Exploring the interface of a minibinder against a MerR-like protein

The target is a MerR-like DNA binding protein from Hyphomicrobiales, possibly a single domain of it. Its binding site spans helices, strands and loops, where aromatic side chains lie among charged and polar ones.

Target sequence: MKLTVTAVAHATGVPPALLMQWVSRGVVSYGEGDEPPAGQGIAAVFGRRRLTQVAITGALTRAGAMPGRAARLAFAFSDRENGVDEDGAFLRRTASELFSSRESFLVAAPTDPPVVVGVPPGTAHSRIVAAACNWTNPPGTLVLHLDPIVLAAFSRAASLH

Starting binder, 63 residues: MSPELAKELRRLIYAVHNIVEGLEDIRNNGRGSEQQYEYIEEQLDFAGRLMERIREIREEERR

The predicted pose of the binder on its target:
Amino acid sequence: MKLTVTAVAHATGVPPALLMQWVSRGVVSYGEGDEPPAGQGIAAVFGRRRLTQVAITGALTRAGAMPGRAARLAFAFSDRENGVDEDGAFLRRTASELFSSRESFLVAAPTDPPVVVGVPPGTAHSRIVAAACNWTNPPGTLVLHLDPIVLAAFSRAASLH
Amino acid sequence: MSPELAKELRRLIYAVHNIVEGLEDIRNNGRGSEQQYEYIEEQLDFAGRLMERIREIREEERR
Repeated sequence: MKLTVTAVAHATGVPPALLMQWVSRGVVSYGEGDEPPAGQGIAAVFGRRRLTQVAITGALTRAGAMPGRAARLAFAFSDRENGVDEDGAFLRRTASELFSSRESFLVAAPTDPPVVVGVPPGTAHSRIVAAACNWTNPPGTLVLHLDPIVLAAFSRAASLH
Repeated sequence: MSPELAKELRRLIYAVHNIVEGLEDIRNNGRGSEQQYEYIEEQLDFAGRLMERIREIREEERR
């Protein structure tokens, strides 16, 4: 998957100028699957991992998170291959992929690195909150449902072709 | 093992997985992005804090 700034912006709902500001200020950095511009006037190319990181960063900033923290939280989903189930047991995942047979959540306490939690489909919200709080030390636990954010970003990116 | 200690050990195991996988990615690619190093550093700091908390729990649970 190879996307322009405009394609990522449309897919995620992040304005193109803001996305480029995030990149220029190091809020979001080029990494695996991306092609930084080779020089002035040469367009950058973004891969699947950046698409999901930008989508989640956008959702978190719309919810009030500072962009730097939002992007660091999103990195756990976009670029890392680890998660846990509702009981805290380790789950292997693929970077930028939702769990195939579970719903995916990003969970973080204010001072802790985030974790990607996979729960059985149809799990009640109260049980999801309990699983998140069993992992973290409340209060102040952030819980973000990743599926609608990630699926919307991929769907919009695909519709641009 | 107490539930409190078991929780902190699970969190530590998760952090160690992230640290090892992050370092292996950098080694296999021959370089690492700023985000990869920052994430590893955050996980290392977290793991250190977990070890301190684990020590405190063990001390509190001794008679």

The binder's helix 1 runs past target W135, F90, N82 and R80, while helix 2 meets target F75, D112 and P113. All structures here come from a model, and the effects on binding are predicted from them rather than measured. Each design is made from, and compared with, the best one so far, called the parent. Replacements are always in the binder.

1. The first design makes K7->Q, N18->K, E21->R and D25->Q in helix 1. In the parent, K7 rests on target N134 and W135, N18 and E21 hydrogen-bond to target N82, and E21 and D25 form salt bridges with target R92 and R80, respectively. The design is far less likely to bind, by the model, and is dropped. No reliable bound arrangement emerges. Removing acids and adding positive charges near target arginines may cause repulsion, though no single replacement can be blamed.

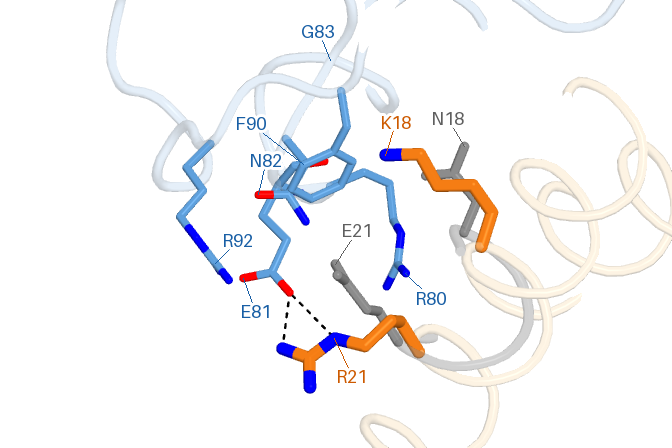
E21->R and N18->K near target R80, N82 and R92, with old side chains gray, new ones orange and target residues blue. In every panel, a dashed line is a polar contact in that particular model; a bond that most other predictions lack is treated as absent in the text.

2. This design combines H17->F, E21->Q and N29->S in helix 1 with Y39->F in helix 2. H17 lies on target F90, E21 pairs with target R92 but sits near the acidic target E81, N29 grazes target E32, and Y39 covers target F75, A76 and R80. Predicted binding is about the same, so the parent stays. Both phenylalanines keep the old packing, S29 has no lasting contact, and Q21 hydrogen-bonds along target D79 to N82. Packing lost at binder K7 and N18 may offset any gain.

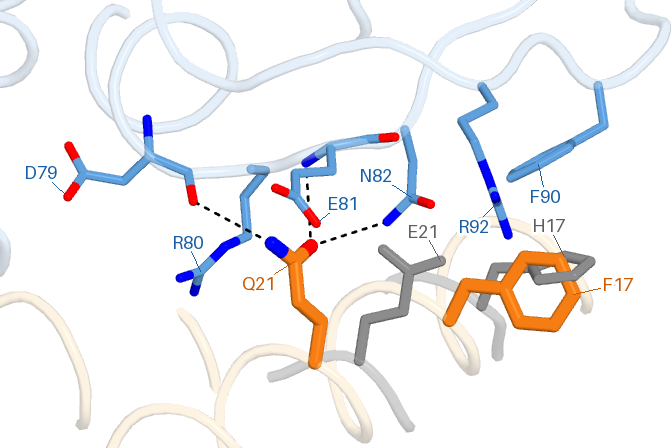
E21->Q and H17->F beside target D79 to N82, F90 and R92.

3. K7->R and G22->N both fall in helix 1. K7 lies against target N134 and W135 and hydrogen-bonds to target T136 and N137, while G22 scarcely reaches target R80. The pair is predicted to diminish binding and is discarded. N22 packs and hydrogen-bonds with target R80, but R7 only brushes target N134. The cost could come from losing the lysine's contacts or from adding bulk at position 22.

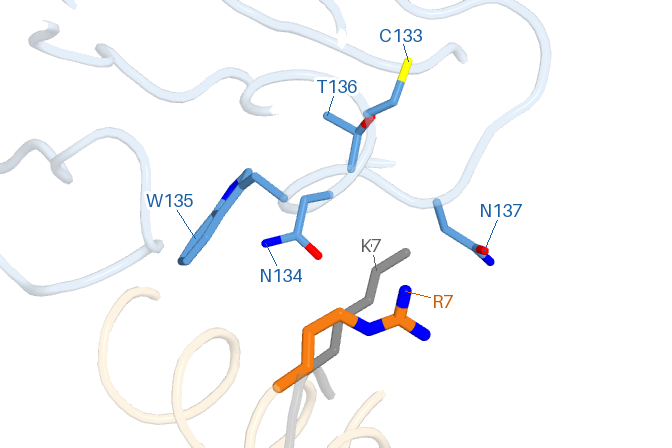
K7->R beside target residues C133 to N137.

4. Y14->V and N18->S in helix 1 join Q35->R and F46->R in helix 2. Y14 spreads over target N82, G83, V84, V115 and W135, and N18 bonds to target N82. Q35 hydrogen-bonds to target S29 and Q53, and F46 rests on target D112 and P113. Together the replacements are predicted to diminish binding sharply, and the parent stands. The model cannot place this binder with confidence, perhaps because both helices have their contacts disturbed at once.

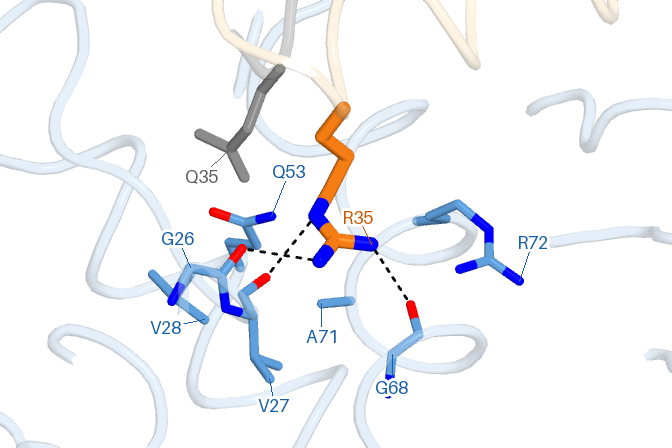
Q35->R among target G26, V27, Q53, A71 and R72.

5. Next come E8->D and H17->R in helix 1, with Y39->R and F46->I in helix 2. E8 hardly meets target N137, whereas the rings of H17, Y39 and F46 lie on target F90, F75 and P113, respectively. By the model, this design is much less likely to bind, and it is set aside. There is no dependable complex to inspect. Losing ring packing is a plausible cause, as is bringing arginines toward target R80 and R92.

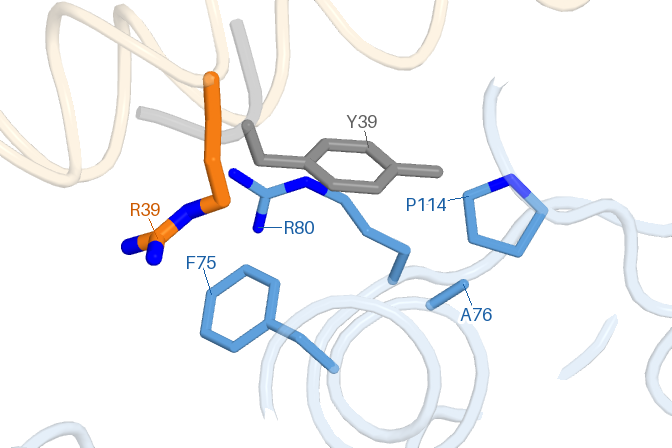
Y39->R near target F75, A76, R80 and P114.

6. G22->E alone puts an acid in helix 1, where glycine only skims target R80. The replacement is predicted to diminish binding and is not kept. E22 forms a salt bridge with target R80, while binder D25 loses its own bridge to that arginine and N18 loses packing on target N82. The new acid seems to compete for a partner that is already engaged.

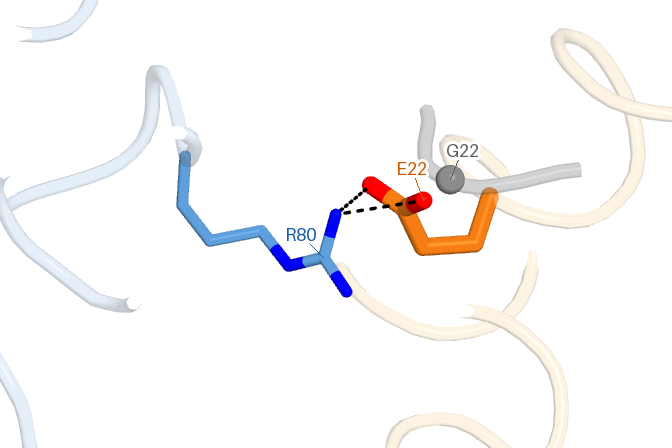
G22->E next to target R80.

7. This design pairs E21->Q with S33->I in helix 2. E21 bonds to target N82 and R92 close to the negative target E81, and S33 lightly touches target Y30. The design is more likely to bind, by the model, and becomes the parent. Q21 gives up the salt bridge but packs against target R80 and E81 and hydrogen-bonds to the latter's backbone. I33 has no steady partner, while binder N18 and R31 gain bonds to target R80 and D34. Relief of charge repulsion may help, but Q21 brings no net gain in design 2, so the credit belongs to the pair.

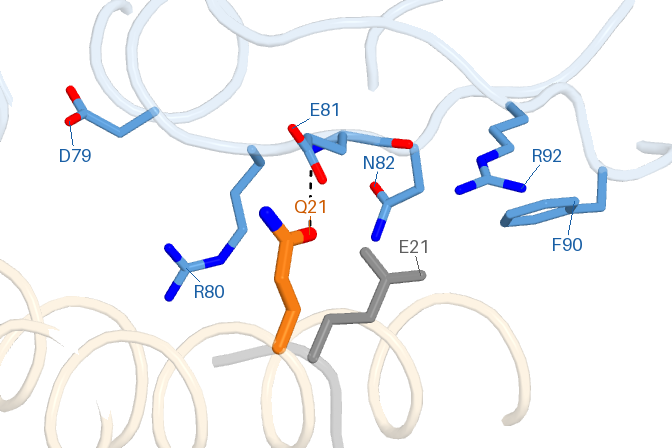
E21->Q with target R80, E81, N82 and R92.

8. K7->L, Y14->F and H17->M alter helix 1, and R31->Y alters the binder's loop. K7 hydrogen-bonds to target N134 and N137, Y14 to target N82, and R31 to the backbone of target D34, while H17 leans on target F90. The set is predicted to diminish binding, so the parent remains. L7 packs against target N134 and W135, F14 and M17 both reach target N82 and F90, and Y31 meets target P36. The new packing apparently fails to repay the lost hydrogen bonds.

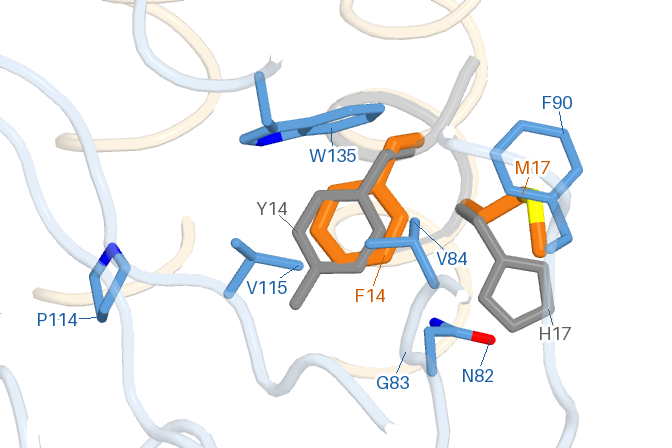
Y14->F and H17->M among target N82, V84, F90, V115 and W135.

9. Y14->V now appears by itself. The tyrosine, midway along helix 1, hydrogen-bonds to target N82 and also contacts target G83, V84, V115 and W135. The replacement is predicted to boost binding and is carried forward. V14 packs only against target W135, and neighboring binder I13 now reaches target F90. A compact nonpolar side chain may let the helix seat better. Design 4 contains this same replacement, which shows how a group's result can hide the effect of one member.

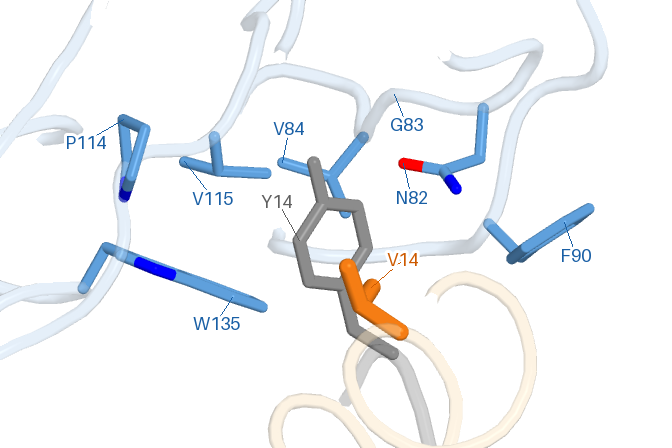
Y14->V among target N82, V84, F90, V115 and W135.

10. E8->L and H17->S change helix 1 again. E8 is at the fringe of target N137, and H17 now packs against target N82 and F90, with a hydrogen bond to the former. This design is less likely to bind, by the model, and is dropped. L8 touches target N134, and S17 keeps the hydrogen bond and the contact with target F90 but stops packing on target N82. Serine may fill the space too poorly. Binder K7 also loses hydrogen bonds, and R11 its salt bridge to target D112.

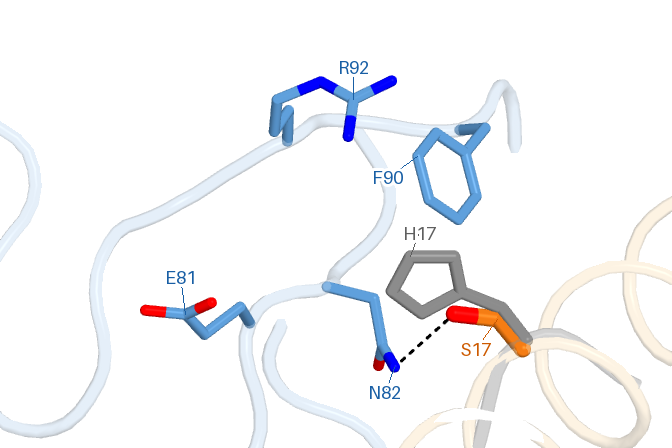
H17->S near target E81, N82, F90 and R92.

11. E4->A, E8->L and R10->G in helix 1 accompany R31->L in the loop. E4 has no stable contact, E8 grazes target N137, R10 rests on target G88, and R31 touches target G31 and P36 while bonding to target D34. The combination is predicted to boost binding and becomes the parent. The binder shifts, placing L8 on target W135 and L31 on target Y30, G31 and P36, while A4 and G10 make only faint contact. Binder K7 finds target D87 and A130. Nonpolar packing at either end of helix 1 may be the benefit, although design 10 shows that L8 does not guarantee a gain.

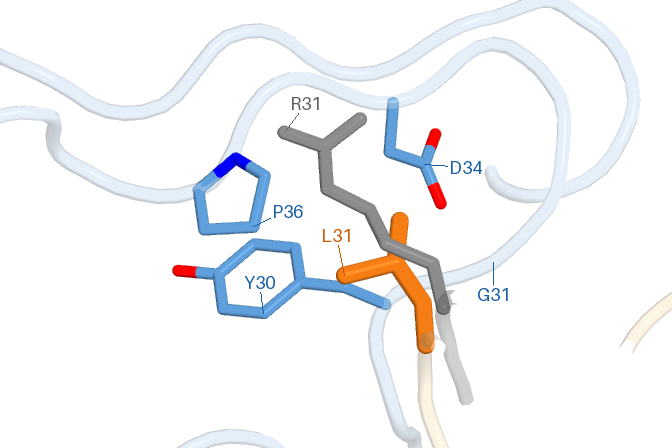
R31->L beside target Y30, G31, D34 and P36.

12. Q35->M and Y39->F remove polar groups from helix 2. In this parent, Q35 hydrogen-bonds to target G26 and S29, and Y39 lies on target R72 and F75. The design is about as likely to bind, by the model, and is not adopted. M35 packs against target R72 and F75, and F39 against target F75, A76 and R80. This looks like an even trade of hydrogen bonds for packing.

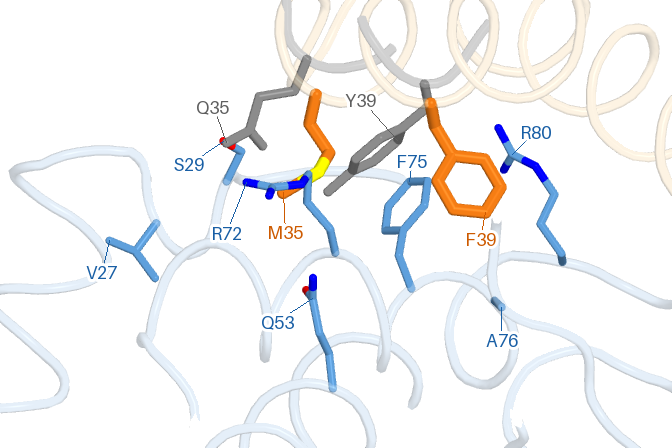
Y39->F and Q35->M near target S29, R72, F75, A76 and R80.

13. Y39->F on its own takes the hydroxyl off the ring that contacts target R72 and F75. Predicted binding is essentially unchanged, and the parent keeps its tyrosine. F39 stays on target F75 and also meets target A76 and R80, suggesting that the hydroxyl is dispensable.

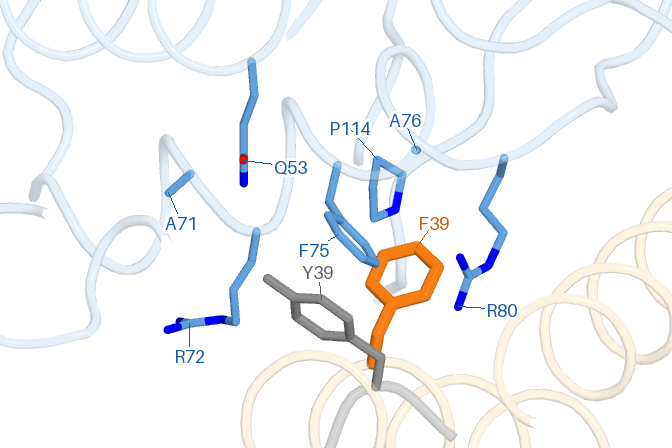
Y39->F with target R72, F75, A76 and R80.

14. Q21->H replaces the helix 1 glutamine that lies against target R80 and E81 and hydrogen-bonds to the latter's backbone and side chain. The design is less likely to bind, by the model, so Q21 stays. H21 preserves the packing but not the hydrogen bonds, and binder F46 loses touch with target W135. The stiffer ring probably cannot position its polar atoms as the flexible amide does.

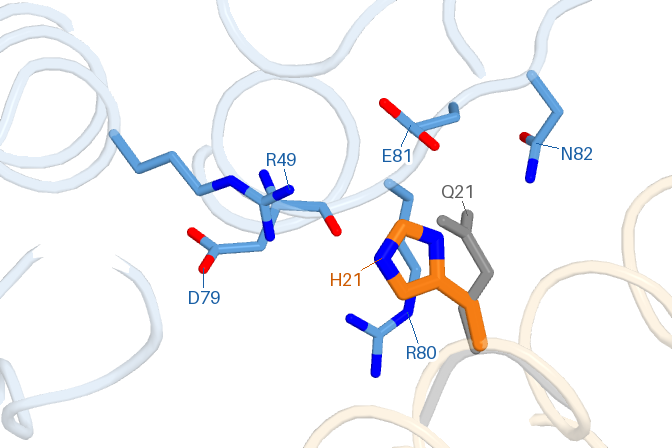
Q21->H beside target D79, R80, E81 and N82.

15. N29->T changes the end of helix 1, where asparagine hydrogen-bonds to target E32. The replacement is predicted to leave binding much as it is, and the parent is retained. T29 packs against the same glutamate instead, so this peripheral hydrogen bond appears easy to spare.

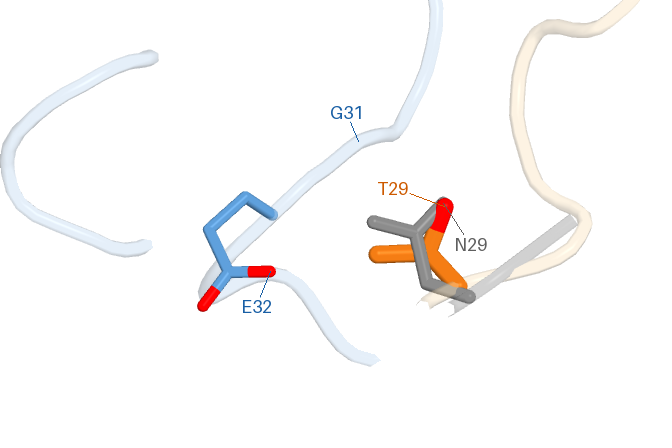
N29->T next to target G31 and E32.

16. A6->I in helix 1 is combined with Y39->F. A6 just brushes target G88, and Y39 rests on target R72 and F75. By the model, binding is about equally likely, and neither replacement is kept. I6 reaches target A89, and F39 covers target F75 and A76. Extra bulk at this edge of the interface seems to add little.

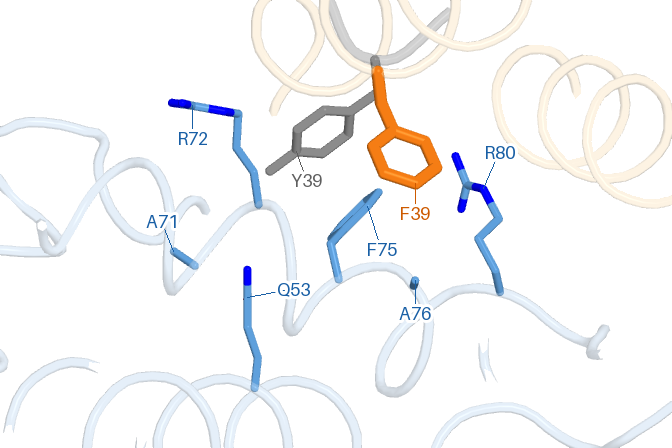
Y39->F among target A71, R72, F75, A76 and R80.

17. Y39->F is paired with Q43->N, a turn farther along helix 2. Y39 contacts target R72 and F75, and Q43 lies against target P113. Predicted binding holds level, leaving the parent in place. F39 touches target F75, A76, R80 and P114. N43 still reaches target P113, which may be why the shorter amide is tolerated.

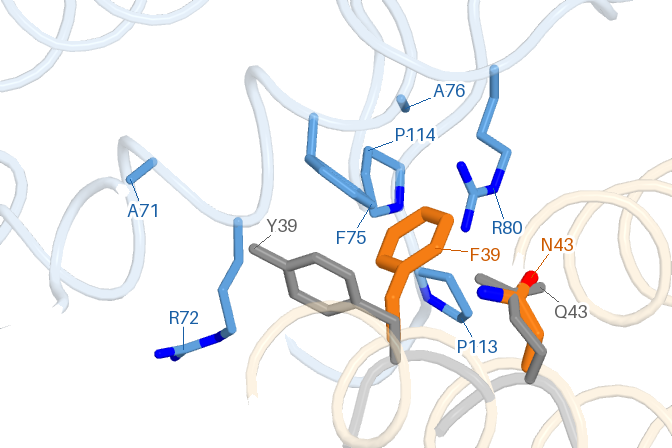
Y39->F and Q43->N near target F75, R80, P113 and P114.

18. L8->A, I13->W, V14->S and N29->H all lie in helix 1. L8 sits on target W135, I13 on target F90, and V14 on target N82, F90 and V115, while N29 bonds to target E32. The set is predicted to diminish binding and is discarded. W13 still meets target F90, and H29 lies on target G31 and E32. However, A8 offers only a backbone hydrogen bond to target N134, S14 hardly reaches its neighbors, and binder H17 leaves target F90. Lost nonpolar packing is a likely cause, though crowding by tryptophan could contribute.

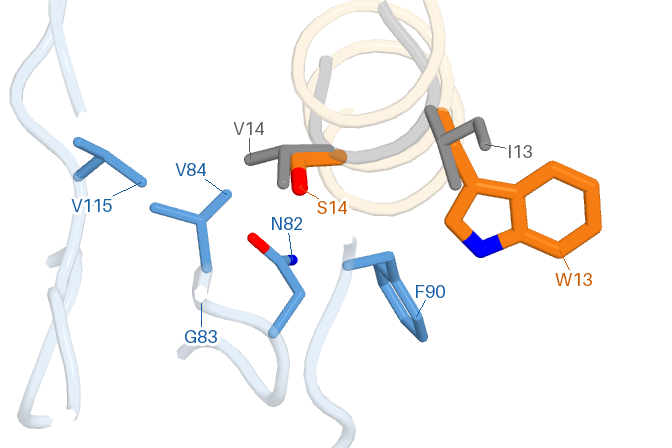
V14->S and I13->W among target N82, G83, V84, F90 and V115.

The best overall is design 11, which is far more likely to bind than the starting binder, by the model, and has a confidently predicted interface. It carries E4->A, E8->L, R10->G, Y14->V, E21->Q, R31->L and S33->I.

Final binder: MSPALAKLLGRLIVAVHNIVQGLEDIRNNGLGIEQQYEYIEEQLDFAGRLMERIREIREEERR

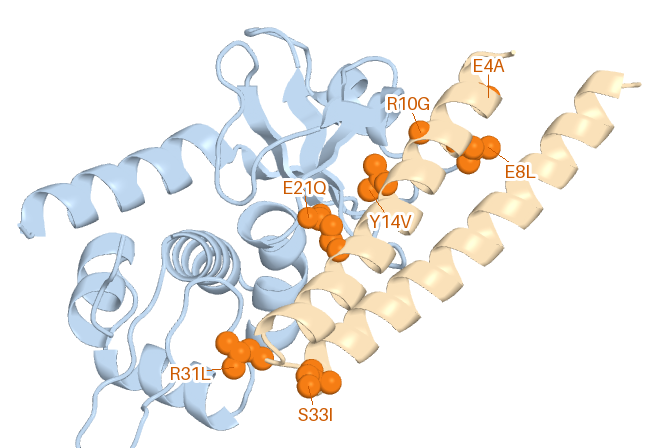
The whole final complex, with the target pale blue, the binder pale orange and side chains that differ from the start as orange spheres.

The predictions favor a binder that combines nonpolar packing with polar contacts along target R80 to N82. The clearest preference is at binder position 14, where compact valine does better than tyrosine and joins I13 and H17 around target F90. Position 21 suits a neutral, flexible amide that can hydrogen-bond to target E81. Nearby, binder H17 and N18 bond to target N82, and the acidic D25 pairs with target R80. Leucines at binder positions 8 and 31 cover target W135 and the target loop around Y30, though their support comes from a group of replacements.

Binder K7 and R11 bond to the target backbone, F46 packs against target P113 and W135, and R49 pairs with target D112, but none is tested alone. Binder position 39 accepts either tyrosine or phenylalanine against target F75, and positions 6, 29, 35 and 43 tolerate modest changes. The predictions disfavor an acid at binder position 22 and histidine at 21. Less certainly, since the evidence comes from combined replacements, they also disfavor serine at 14 or 17, replacing K7, removing the rings at 39 and 46, and adding positive charge near target R80 and R92.